Engineer: The target is a cytoplasmic protein from Enterobacteriaceae, possibly a single domain of it: MRTGQSLCFNLRANPTICKAGKRHDLLMEAKRQVRGQVEGSDVWLHQQQAALDWLAAQGERSGFTLLDTSVDAYRQQQLRRENSRQLIQFSSVDYTGMLTVTAPGLFLQRLSQGYGKSRAFGCGLMLIKPGAEA

The starting design is a 72-residue minibinder: QSAYEEIFDYLIERLEEAEENGAEDPWMYAKPGDEDESEDELKLEVYWRDNEDGEWIPFNLYYKDGEVYEED

Computed backbone of the complex, before any changes:
């Protein structure tokens, strides 16, 4: 049994939140919550914390607990479908850090399913490796 | 132990073995297999690489009747 296993991880995700039956970009919603109340760099700190809280909540349902984790590279992604004028847009954020596995079976099941939205475009696939010190 | 737990144990042992054999940066990820899942049967598509510049190497893991198998 591998409960308590520490892993390094990387994840590019498109976190969303559902409000009143509608799905919203998590970091845009976090920005709306503090608009006009904080300076620009503090907006990013608020967005980072929201992103960390979101992933921690995923962990509660997915059999892991976050250790040291950083959040980076919030950006709007754009893709053009082959032979189409349609432009696909979604946001992403990058997580890097360590986690502890609390429920190995659930963890692997959820890892294989992916986290967040835009999975068809490469979001939500968590990379893992053994958590030995680097 | 559930099917996912058995596969998880197998994967971690495999990654630890890769490190012992000289892999510097053995990352992996997994996706569902093409076949239906049940309590007694499961297939995962697993991808791993041994360094940052390496190609992702696919292998499939198949669980049946309490045992984990690699598919070629």
């Amino acid at each position: 049994m591998r409960t308590g296993q520490s892993l390094c991880f990387n994840l590019r995700a498109n976190p969303t939140i559902c409000k009143a039956g509608k799905r919203h970009d998590l970091l845009m919603e976090a920005k709306r919550q503090v608009r006009g109340q904080v300076e620009g760099s503090d907006v990013w700190l608020h967005q980072q914390q929201a992103a960390l809280d979101w992933l921690a909540a995923q962990g509660e349902r997915s059999g892991f607990t976050l250790l040291d984790t950083s959040v980076d590279a919030y950006r709007q992604q754009q893709l053009r479908r082959e032979n189409s004028r349609q432009l696909i847009q979604f946001s992403s954020v990058d997580y890097t850090g360590m986690l502890t596995v609390t429920a190995p079976g659930l963890f692997l099941q959820r890892l294989s399913q992916g986290y967040g939205k835009s999975r068809a475009f490469g979001c939500g696939l968590m990379l893992i490796k053994p958590g030995a010190e680097a | 132990q559930s099917a996912y737990e058995e596969i998880f144990d197998y994967l971690i042992e495999r990654l630890e073995e890769a490190e012992e054999n000289g892999a510097e940066d053995p990352w992996m990820y997994a996706k569902p297999g093409d076949e239906d899942e049940s309590e007694d049967e499961l297939k995962l598509e697993v991808y791993w690489r041994d360094n940052e510049d390496g190609e992702w190497i696919p292998f499939n893991l198949y669980y049946k009747d309490g045992e984990v198998y690699e598919e070629d």

How does it sit?

Analyst: All structures here, and all verdicts on whether a mutation helps binding, are computed rather than measured. The binder's first helix lays Y4, I7, F8 and L11 against the target helix around L108, while its E13 and E16 form salt bridges with target R2. Its first strand, including W27 and Y29, runs along target residues L125 to K129, with a backbone hydrogen bond from binder M28 to target I128.

Engineer: What does F8K+D9G+E16A do to that helix?

Analyst: It is predicted to diminish binding sharply, and no reliable pose emerges. Binder F8 loses the ring that lay among target V101, P104, F107 and L108, and A16 cannot form the salt bridge to R2. Glycine also tends to loosen helices. Any of these could contribute.

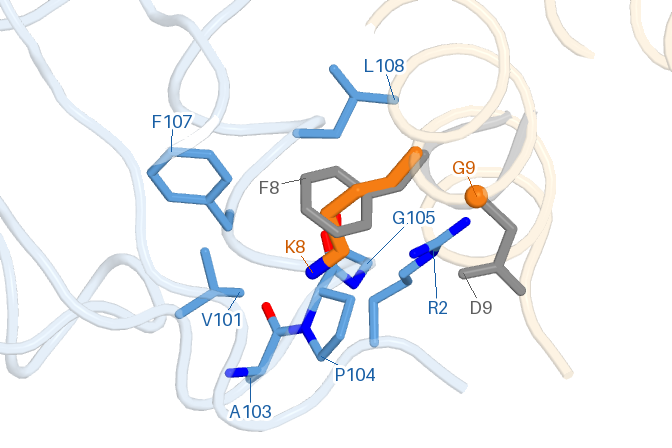
F8K and D9G, overlaid on the earlier pose near target R2, V101, F107 and L108, with old side chains gray, new ones orange and target residues blue. Only one of the repeated predictions is pictured each time, with dashes for its possible hydrogen bonds; some don't hold up in repeat predictions, and the text doesn't count them.

Engineer: And E19Q+W27V?

Analyst: The predicted effect is positive, making this candidate the current lead. In the binder helix, Q19 touches target P130 as glutamate did. On the strand, V27 keeps target L127 and K129 but gives up C8, F9, N10 and I128. Binder I12 now reaches target L7, and P26 reaches P130. The smaller residue may let its neighbors settle closer, though neither mutation is isolated.

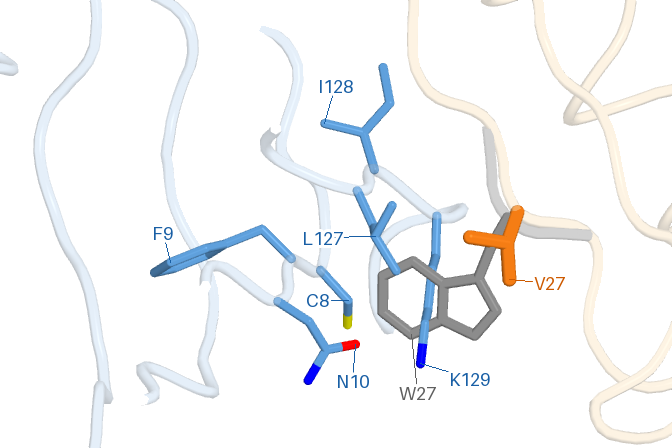
W27V beside target C8, F9, N10 and L127 to K129.

Engineer: With those carried forward, what about I12M+P26V?

Analyst: Expect reduced affinity. Helix residue M12 keeps target Q5 but trades L7 for R2. In the binder loop, P26 rested on target P130, whereas valine only grazes that region. Losing proline's rigidity and fit may be the cost.

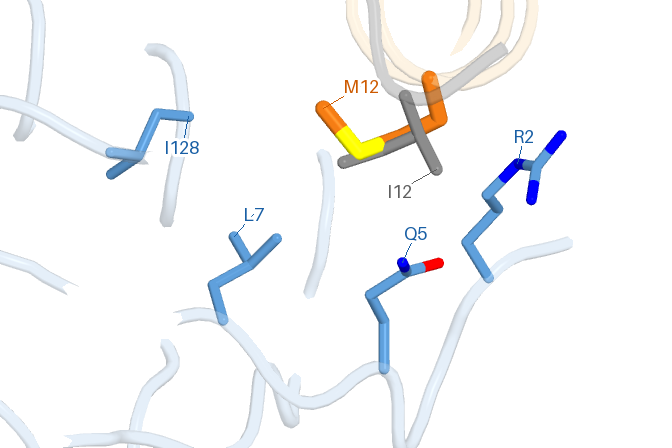
I12M near target R2, Q5, L7 and I128.

Engineer: How does Y4S+L15M+V27W compare?

Analyst: Its predicted effect is negative. Binder Y4 spanned target G105, L108 and Q109, while serine reaches only G105. M15 extends from target P130 to I128 and K129, and W27 regains its broad footprint, but binder F8 loses target L108 and I12 loses L7. The gains apparently fail to offset thinner packing along the helix.

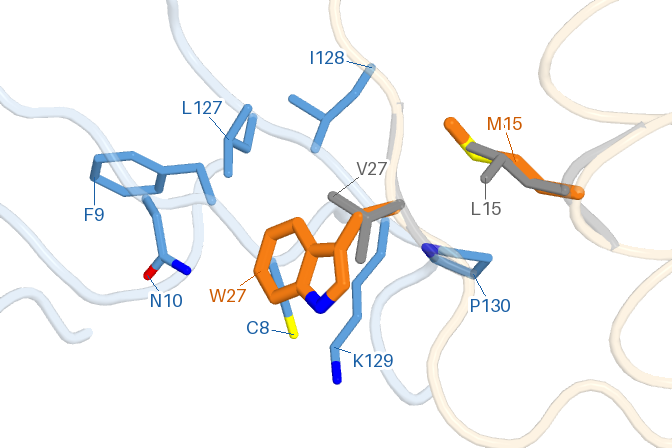
V27W and L15M near target C8 to N10 and L127 to P130.

Engineer: What happens with E5M+Y29E?

Analyst: Affinity is expected to fall steeply. Helix residue M5 sits more firmly on target G105 than glutamate did. On the strand, however, Y29 covered target L125 and L127, and E29 retains only L127. A charge probably makes a poor substitute for a ring against these leucines.

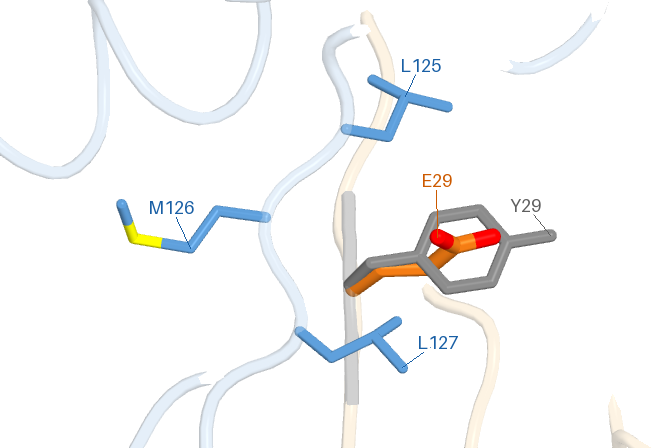
Y29E beside target L125, M126 and L127.

Engineer: And I7T+I12M+L42V?

Analyst: This candidate is predicted to boost binding and becomes the current lead. Binder T7 still touches target L108, and M12 adds R2 while keeping Q5 and L7. Position 42, on the second strand, has no lasting target contact either way. Flexible methionine may suit this mixed surface, but it also appeared in a losing candidate, so its value may depend on its surroundings.

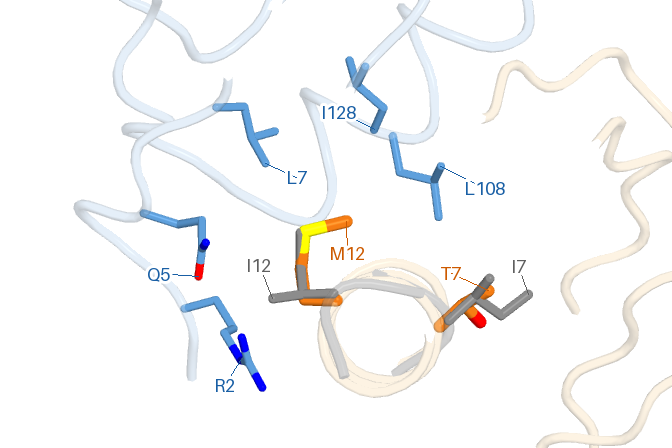
I12M and I7T near target R2, Q5, L7 and L108.

Engineer: From there, what does Y29F+A30V do to the first strand?

Analyst: The predicted effect is strongly negative. F29 still covers target L125 and L127, V30 touches S112 as alanine did, and binder P32 replaces K31 against L125. Branched valine might crowd the strand, but the contacts do not explain so large a drop.

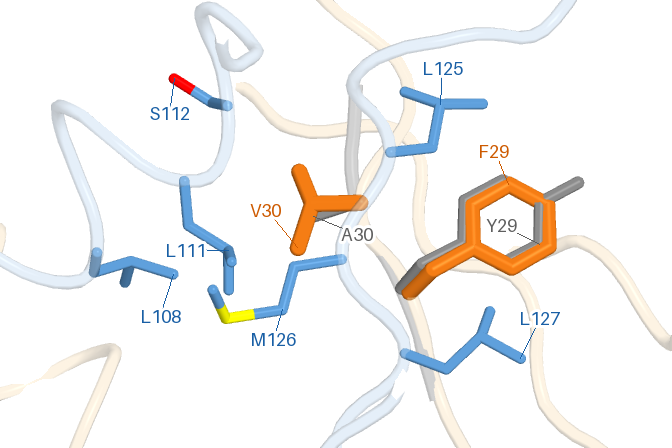
Y29F and A30V near target L108, S112, L125 and L127.

Engineer: What about M12G+E13P?

Analyst: Binding is predicted to diminish greatly, with no dependable pose. Glycine removes the side chain that lay on target R2, Q5 and L7. Binder E13 only brushed R2, but proline cannot donate a backbone hydrogen bond, so the pair probably disrupts the helix.

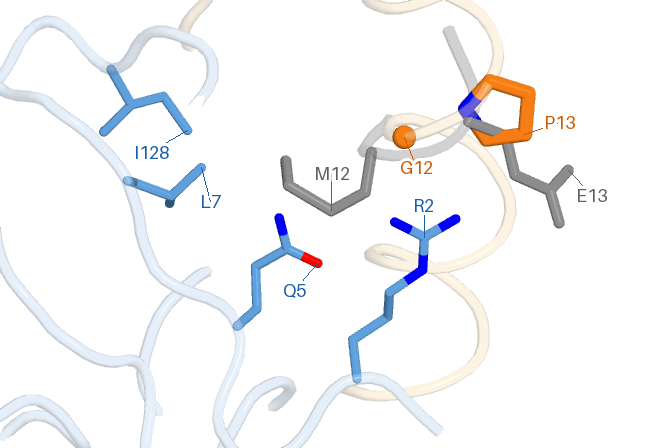
M12G and E13P, overlaid on the earlier pose near target R2, Q5 and L7.

Engineer: How does R14F+V27W fare?

Analyst: The predicted effect is neutral, so the current lead stays. Helix position 14 makes no sustained target contact with either residue. W27 again reaches target C8 to N10 and I128, and binder D25 forms a salt bridge with K129, but M12 loses target L7 and P26 loses P130. The larger ring seems to exchange some contacts for others.

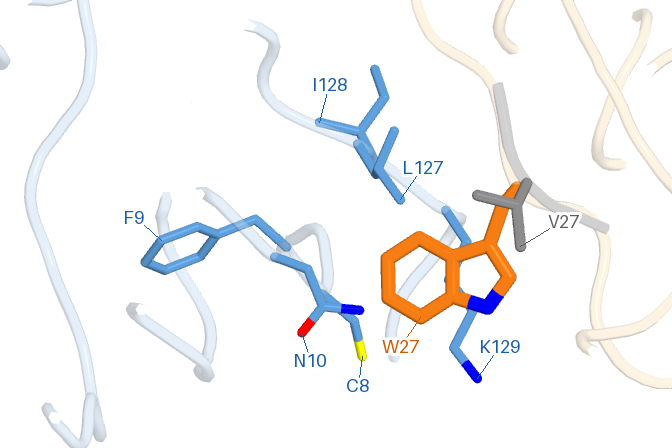
V27W beside target C8 to N10 and L127 to K129.

Engineer: And T7I+E13Q+Y29F?

Analyst: That is expected to reduce affinity. Binder I7 touches target L108, Q13 skims R2, and F29 covers L125 and L127, all as before, while binder E5 settles onto G105. These contacts leave the loss unexplained.

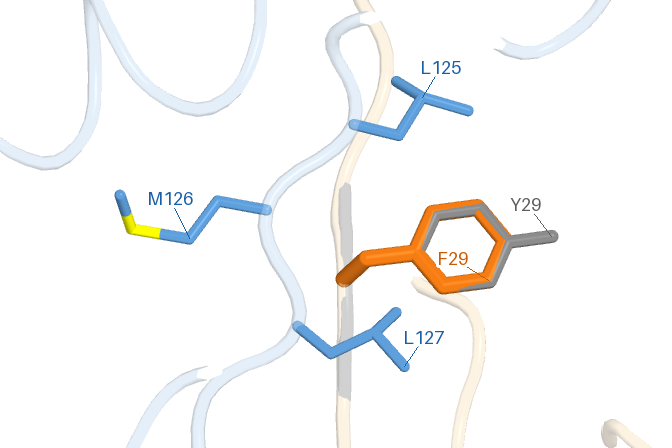
Y29F near target L125, M126 and L127.

Engineer: What does E24K+D25N+Y29F give?

Analyst: Predicted binding is essentially unchanged, and nothing carries forward. In the binder loop, position 24 stays clear of the target and N25 loses a faint contact with K129. Binder L15 also leaves target P130. F29 keeps both leucines, suggesting that the tyrosine hydroxyl is dispensable in this combination.

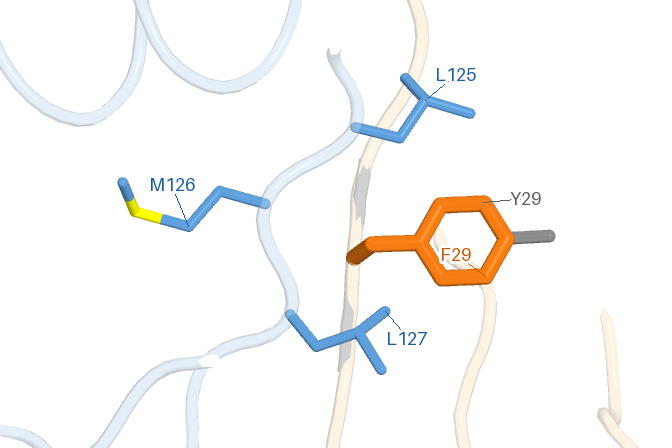
Y29F against target L125 to L127.

Engineer: What about E13M+L44V?

Analyst: The predicted effect is negative. Like glutamate, binder M13 hardly meets target R2, and E5 again gains G105. L44 reached from the second strand to target L108, a contact valine loses, probably because it is too short.

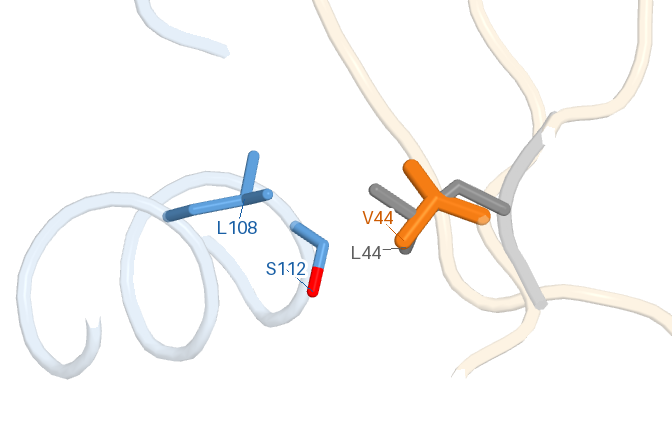
L44V near target L108 and S112.

Engineer: How about Y4V+F8L?

Analyst: A large reduction in affinity is expected. Binder V4 gains target P104 but loses Q109, and L8 keeps its hydrophobic partners but loses R2. Binder L11 and L44 both leave target L108, and K31 leaves L125, despite new contacts for E5 and L15. The two aromatic rings may hold the helix where its neighbors can pack.

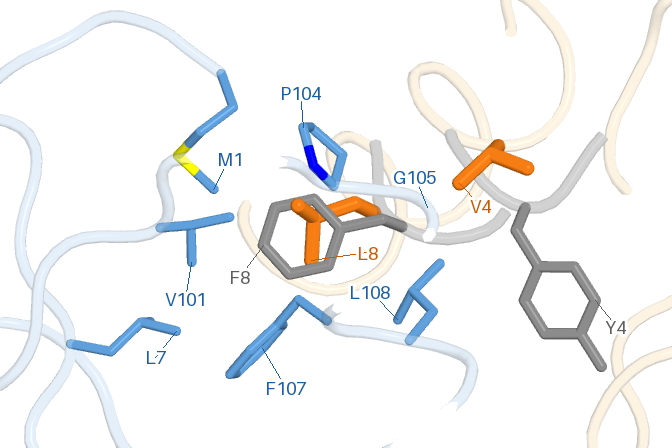
F8L and Y4V near target V101, P104, G105, F107 and L108.

Engineer: And Y4W+E16K+M28H?

Analyst: It is predicted to diminish binding severely, and no pose can be trusted. Binder K16 puts a positive charge where glutamate paired with target R2. W4 adds bulk by target G105 and Q109, and H28 brings polarity where methionine lay against I128. Their separate effects are unknown.

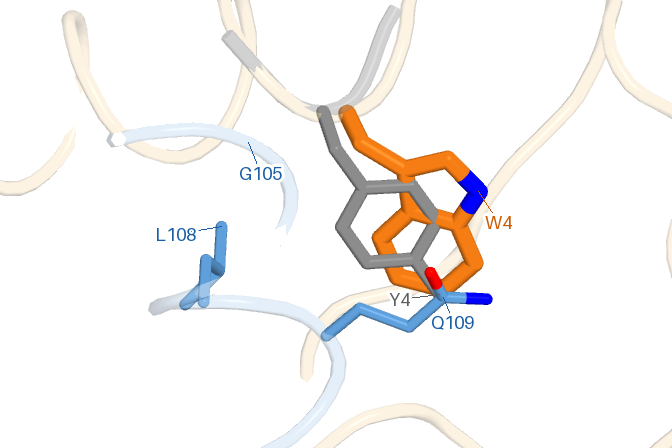
Y4W, overlaid on the earlier pose beside target G105, L108 and Q109.

Engineer: What happens with E5Y+Q19H+P26M?

Analyst: The predicted effect is heavily negative, and the binder's placement is uncertain. Binder Q19 and P26 both rested on target P130, so changing them together may undo that end of the interface. Y5 also adds a large ring where glutamate only grazed target M1 and G105.

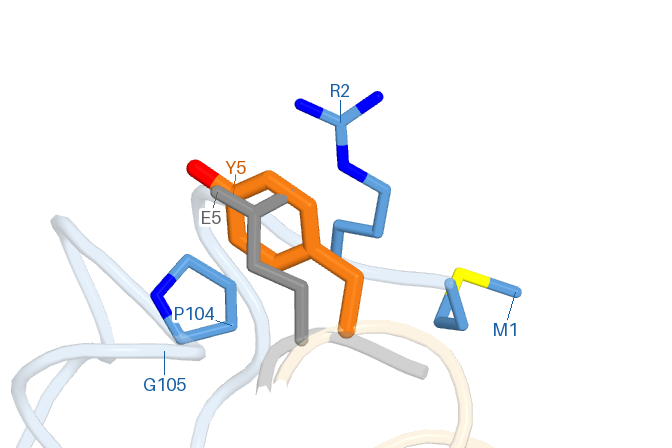
E5Y near target M1, R2, P104 and G105.

Engineer: And E5R+F8K+L15I?

Analyst: Expected affinity drops sharply, with no credible pose. Binder K8 again puts a charge where a ring met a hydrophobic patch, a likely culprit though never changed alone. R5 adds positive charge near target R2, and I15 alters the side chain that touched P130.

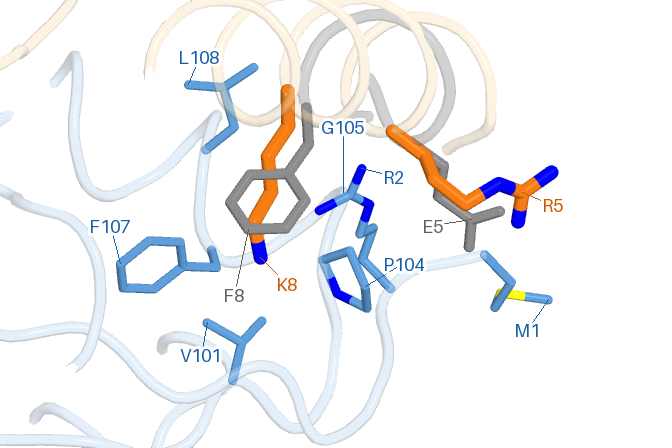
F8K and E5R, overlaid on the earlier pose near target R2, V101, F107 and L108.

Engineer: Which design comes out best overall?

Analyst: The one carrying I7T+I12M+E19Q+W27V+L42V, predicted to bind far better than the start, with a confidently modelled interface: QSAYEETFDYLMERLEEAQENGAEDPVMYAKPGDEDESEDEVKLEVYWRDNEDGEWIPFNLYYKDGEVYEED

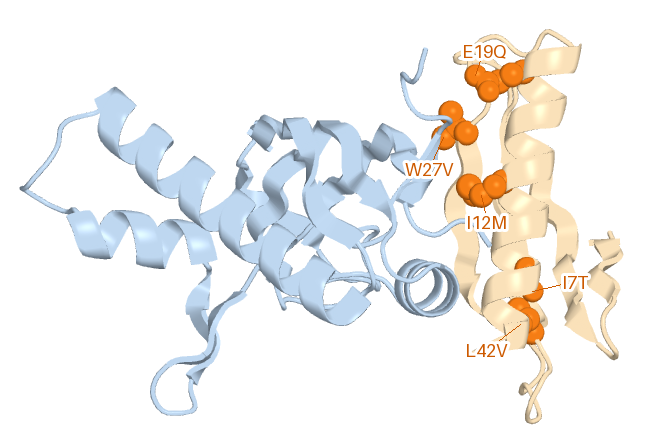
The final complex, with the target pale blue, the binder pale orange and side chains that differ from the start as orange spheres.

Engineer: What does this target want from a binder?

Analyst: The predictions favor hydrophobic cover over the target helix around L108, from aromatic binder residues Y4 and F8, backed by L11 and a side chain as long as leucine at 44. Threonine suffices at 7. Near the target's N-terminus, they favor binder M12 against Q5 and L7, acidic E16 paired with R2, and D9 hydrogen-bonded to the M1 backbone.

On the binder strand, they favor the M28 backbone bond to target I128, an aromatic residue at 29 over L125 and L127, and alanine at 30. Valine is enough at 27, where tryptophan shows no predicted advantage. Binder L15, Q19 and P26 gather around target P130.

They disfavor charges at binder positions 8 and 29, smaller residues at 4, 8 and 44, losing the acid at 16, replacing P26, and glycine or proline within the helix. Because every candidate combines mutations, these single-position preferences remain inferences.